# Shaping a minibinder against phosphoribosyl-ATP pyrophosphatase

The starting design is a helical minibinder of 71 residues that lies against helices and loops of phosphoribosyl-ATP pyrophosphatase from Phascolarctobacterium.

Target sequence: MKIDFTALKFNAHGFINAIVQDAADGEVLCLAKMDGQALAKTAETGVLWLYDAGNKKAYDAAEDGAPLKVTEISTDKNGGTLLVKALPQKEGLSVFETPVWMREGSNLPVPEPDGIHGVLAELYRLICYKRKYGGEKSYTRYLFMSGQDKILKKLGEETTSTVIASKNDSKNEVLDEMSSLWYHCLVLLAYHNINPAELLATMGDKRAK

Starting design: DEEFKEFLEDYLTERLFRSGKLLLKDPKLMDKFVDKLIDDFKEYTGKDKKENKEEIIKELKKRIKKKYGNN

Binder helix 1 runs past target Lys130 and Tyr139, and the following loop sets Phe17 into a largely hydrophobic patch. Helices 2 and 3 meet the target around Asp176, with helix 3 continuing toward Lys154. Throughout, residues numbered above 100 belong to the target and the rest to the binder.

All structures and outcomes here are computed, and none has experimental confirmation. Each round mutates the best design so far, called the parent.

## The charged contacts and the binder loop

Round 1 is Arg15→Glu + Lys36→Gln. Both original residues form salt bridges with target Glu158, and Lys36 also pairs with Glu177. Arg15 additionally lies against Tyr139 and Tyr183 and hydrogen-bonds to Ser180. Relative to the parent, the variant is predicted to bind worse. It has no reliable pose, but removing two positive charges from an acidic surface is a plausible cause.

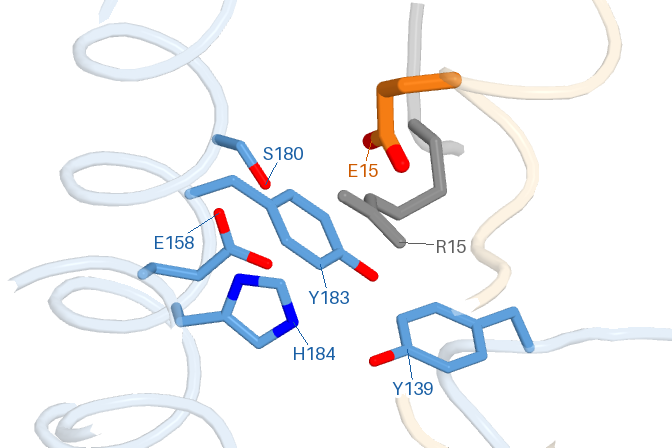
Arg15→Glu near target Tyr139, Glu158, Ser180 and Tyr183, with the old side chain gray, the new one orange and target residues blue. Only one of the repeated predictions is pictured each time, with dashes for its possible hydrogen bonds; the text counts only contacts that most of the models share.

Round 2 is Glu9→Phe + Leu29→Glu. Glu9 touches target Gly105 and Asn107, while Leu29 rests on Asn172, Glu173 and Asp176. The complex is expected to form less readily, and the parent stays. The binder's placement is uncertain, though Glu29 may repel its acidic neighbours.

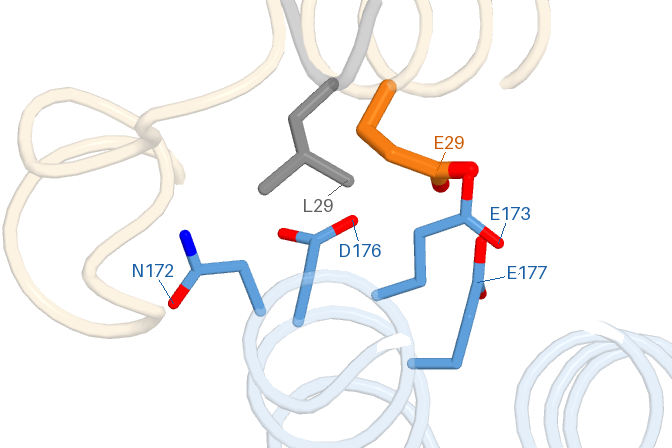
Leu29→Glu, laid onto the parent's pose, near target Asn172, Glu173, Asp176 and Glu177.

Round 3 is Asp10→Asn + Arg18→Leu. Asp10 pairs with target Lys130 but sits close to negatively charged Glu104. Arg18 pairs with Glu112 and hydrogen-bonds to the backbone of Val110 and Pro111. The prediction is an improvement, and this variant becomes the parent.

Asn10 hydrogen-bonds to both Glu104 and Lys130, while Leu18 settles against Val119, Leu120, Leu123 and Ser179. Relieved repulsion, added hydrophobic burial or both could account for the gain.

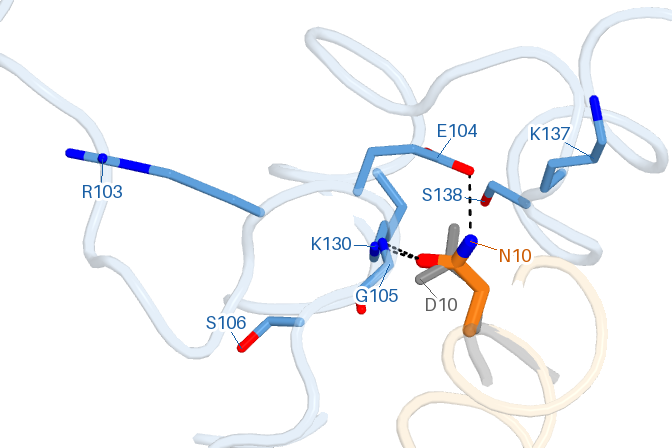
Asp10→Asn near target Glu104, Gly105, Lys130 and Lys137.

## Helix 2 and the surface around target Asp176

Round 4 is Leu22→Met + Lys32→Ile. Leu22 contacts target Asn172, Leu175 and Asp176, and Lys32 pairs with Glu177. The modelled association seems to deteriorate, so neither mutation is kept. No dependable pose emerges, and losing another positive charge near acidic residues is only one possible reason.

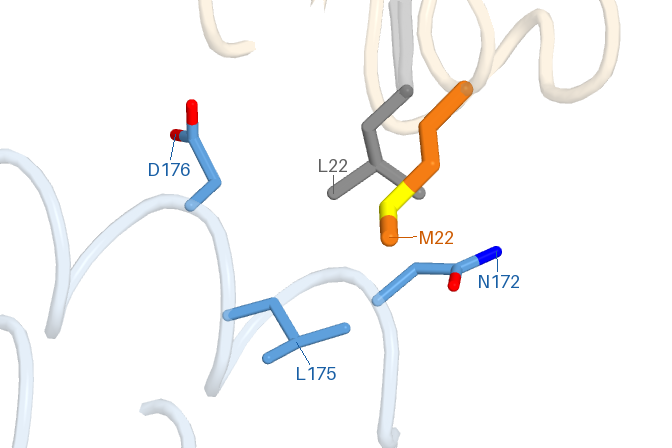
Leu22→Met near target Asn172, Leu175 and Asp176.

Round 5, Leu22→Phe + Asn70→Ala, changes the same leucine and a residue with no lasting target contact. The variant is predicted to bind about as well as the parent, which stays. Of the leucine's three partners, Phe22 keeps only Asp176, and elsewhere Arg15 loses its bridge to Glu158. Position 22 appears to allow some variation.

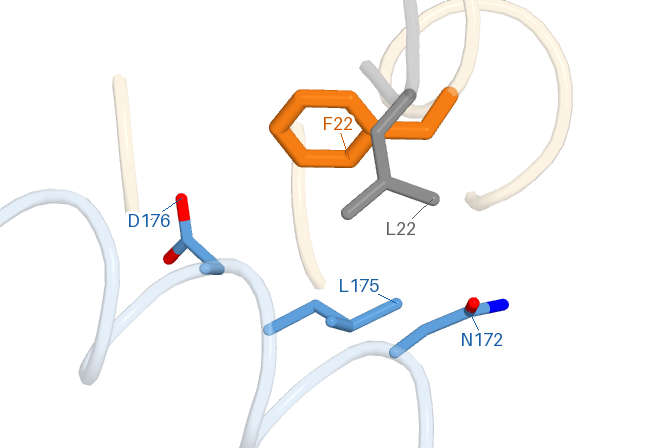
Leu22→Phe near target Asn172, Leu175 and Asp176.

## The target loops and the hydrophobic patch

Round 6 is Asn10→Asp + Lys67→Arg. Asn10 hydrogen-bonds to target Glu104, Lys130 and the Gly105 backbone, and Lys67 to the backbone of Ser106 and Val110. The complex is predicted to form less readily, and the pair is dropped. The pose is unresolved. Renewed repulsion from Glu104 would agree with round 3, but neither round isolates position 10.

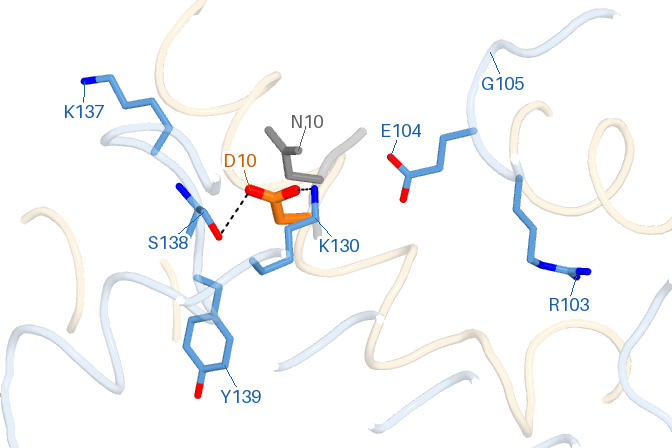
Asn10→Asp near target Glu104, Gly105, Lys130 and Lys137.

Round 7 is Phe17→Tyr + Tyr44→Met. Phe17 sits among target Trp101, Val110, Val119, Glu122, Leu123 and Leu126. Tyr44 touches Glu136, Lys137 and Tyr142, hydrogen-bonding to the backbone of the first two. The computed result is a large improvement, and both mutations carry forward.

Tyr17 keeps the old contacts except Leu126. Met44 gives up the hydrogen bonds and lies against Lys137, Tyr139 and Tyr142, while neighbouring Glu43 gains packing against Tyr142. Flexible methionine may fit these aromatic rings better, although Tyr17 could also be responsible.

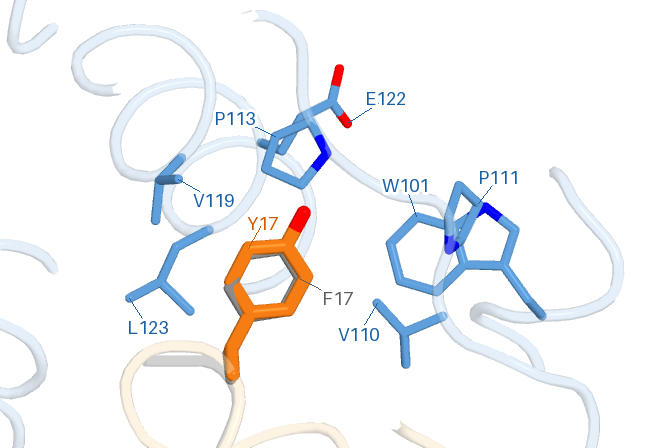
Phe17→Tyr near target Trp101, Val110, Val119, Glu122 and Leu123.

## Around target Tyr139

Round 8 is Glu14→Leu. Glu14 forms a salt bridge with target Lys130 and hydrogen-bonds to Ser138, Thr140 and the backbone of Tyr139 and Thr140, though it also lies near acidic Glu104. The predicted association deteriorates sharply, and the parent stays. Leu14 reaches Leu126 and Tyr183, but these contacts apparently cannot replace the polar network.

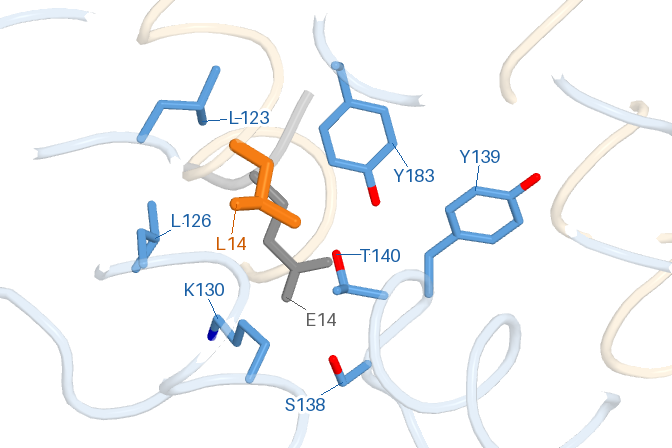
Glu14→Leu near target Leu126, Lys130, Ser138, Thr140 and Tyr183.

Round 9, Glu14→Phe + Arg15→Ile, replaces that glutamate together with the arginine that contacts target Tyr139, Glu158, Ser180 and Tyr183. The variant is predicted to bind far worse than the parent and is set aside. It cannot be placed reliably, perhaps because neither new side chain can make salt bridges or hydrogen bonds.

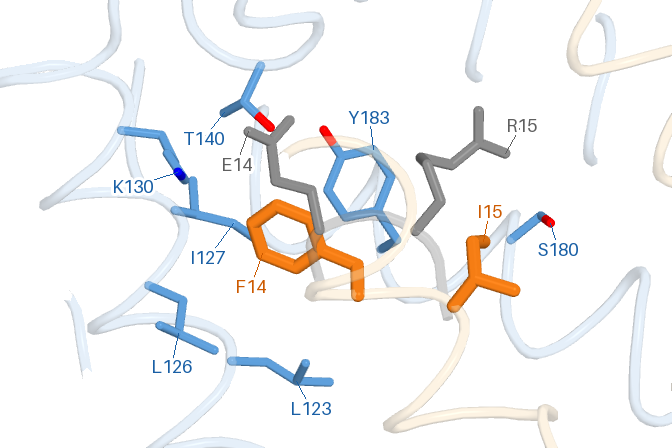
Glu14→Phe + Arg15→Ile near target Leu126, Lys130, Thr140, Ser180 and Tyr183.

Round 10 is Asp40→Glu. In helix 3, Asp40 touches target Tyr139 and pairs with Lys154. The complex is expected to form less readily, so aspartate remains. Glu40 gains a hydrogen bond to Tyr139 but loses the salt bridge and approaches Glu158. One extra methylene seems to carry the charge into less favorable surroundings.

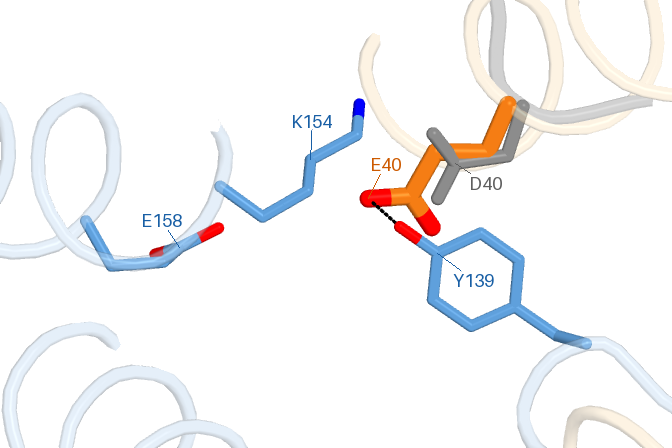
Asp40→Glu near target Tyr139, Lys154 and Glu158.

Round 11 is Glu6→Gln + Met44→Leu. Glu6 touches target Lys137 and lies near Glu104, while Met44 contacts Lys137, Tyr139 and Tyr142. The prediction is a setback, and the parent is retained. Gln6 still touches Lys137, but Leu44 misses Tyr139, as Tyr44 did. This suggests that methionine's reach matters, although the effect of Gln6 cannot be separated out.

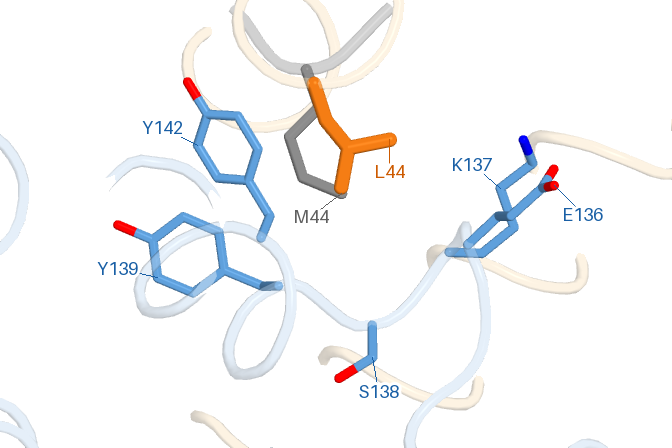
Met44→Leu near target Lys137, Tyr139 and Tyr142.

Round 12 is Glu14→Thr + Tyr68→Leu. Glu14 holds its network with target Lys130 and Ser138 through Thr140, and Tyr68 in helix 4 rests on Val110. The modelled association seems to deteriorate greatly, so both mutations are dropped. Thr14 touches Leu126 and keeps only Thr140 as a hydrogen-bond partner, while Leu68 makes no stable contact. Threonine is probably too short, as well as uncharged, to stand in for glutamate.

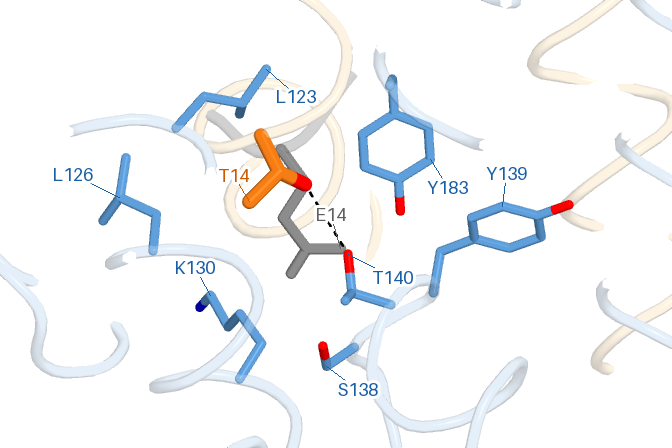
Glu14→Thr near target Leu126, Lys130, Ser138 and Thr140.

## Helix 3 beside target Glu173

Round 13 is Leu29→Lys. Leu29 lies across target Asn172, Glu173 and Asp176. The variant is predicted to bind far worse than the parent, so leucine stays. Lys29 gains a salt bridge with Asp176 but loses Glu173, and some helix 1 contacts disappear. Together with round 2, this suggests that the position suits nonpolar packing better than either charge, despite its acidic surroundings.

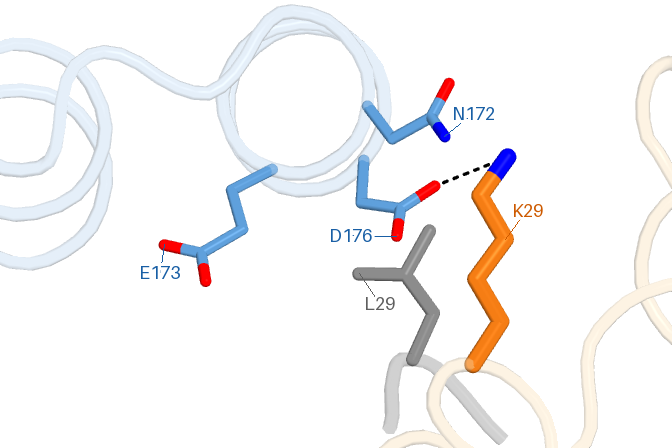
Leu29→Lys near target Asn172, Glu173 and Asp176.

## Along helices 1 and 4

Round 14 is Glu14→Leu + Lys67→Leu. Glu14 engages target Lys130 and Ser138 through Thr140, and Lys67 bonds to the backbone of Ser106 and Val110. The complex is predicted to form far less readily, leaving the parent in place. Leu14 lies against Leu126, Lys130 and Thr140 without polar bonds, and Leu67 only grazes Val110. Round 8 suggests that losing Glu14 is enough to explain this.

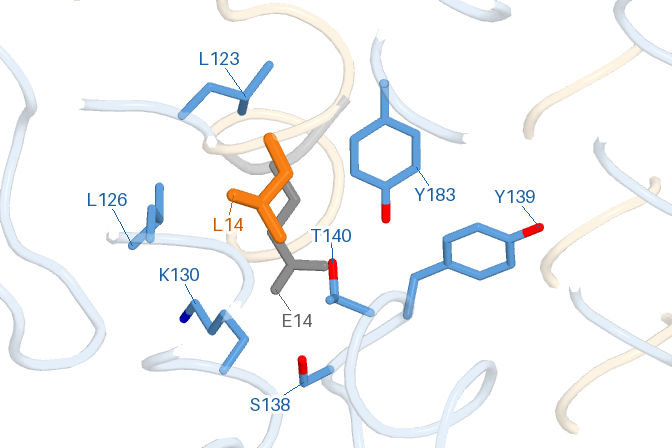
Glu14→Leu near target Leu126, Lys130, Tyr139 and Thr140.

Round 15 is Leu16→Ala, at a helix 1 position with no persistent target contact. The computed result is an improvement, and the mutation is kept. Ala16 also stays off the target. Elsewhere, Glu6 gains packing against Glu104 and Gly105, Glu9 reaches Ser106, and Tyr17 loses Glu122. The helix may settle differently, but the contacts do not clearly explain the gain.

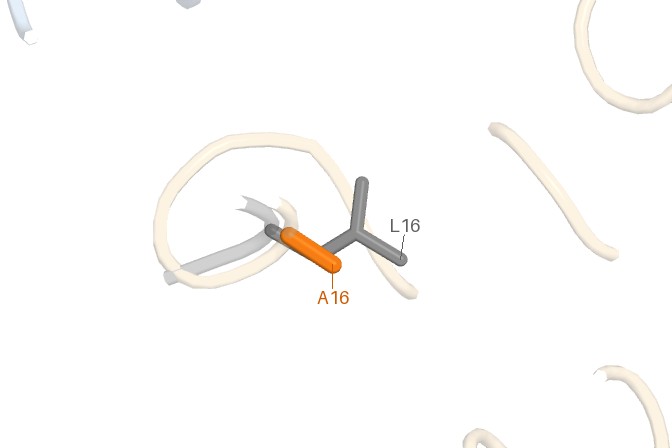
Leu16→Ala, with no target residue close enough to be drawn.

## The whole interface

The best design comes from round 15 and carries Asp10→Asn + Leu16→Ala + Phe17→Tyr + Arg18→Leu + Tyr44→Met. It is predicted to bind far better than the start, with a confidently modelled interface.

Final design: DEEFKEFLENYLTERAYLSGKLLLKDPKLMDKFVDKLIDDFKEMTGKDKKENKEEIIKELKKRIKKKYGNN

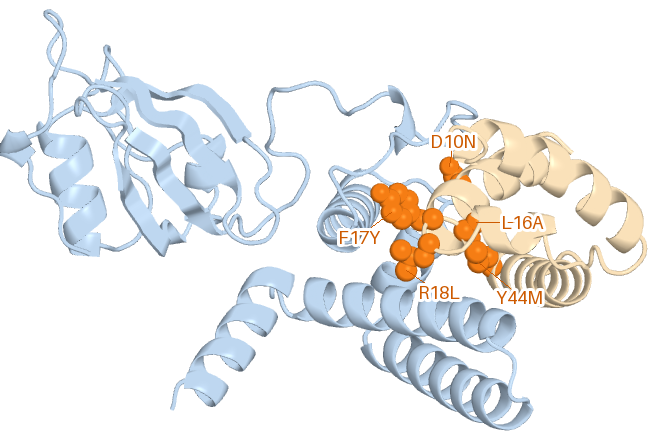
The final complex, with the target pale blue, the binder pale orange and side chains that differ from the start as orange spheres.

The predictions favor a polar anchor at binder Glu14, engaging target Lys130 and Ser138 through Thr140. They also favor matched charges, with Arg15 and Lys36 facing Glu158 and the short Asp40 facing Lys154. Nonpolar Leu29 is preferred over the surface around Glu173, and a small alanine at position 16.

On the evidence of paired mutations only, the predictions also favor neutral, polar Asn10 beside Glu104, aromatic Tyr17 and aliphatic Leu18 in the hydrophobic patch, and flexible Met44 against Tyr139 and Tyr142. They argue against hydrophobic or shorter replacements for Glu14, removing positive charges near the target's acidic residues, lengthening Asp40, and placing a charge at position 29, even one that makes a salt bridge.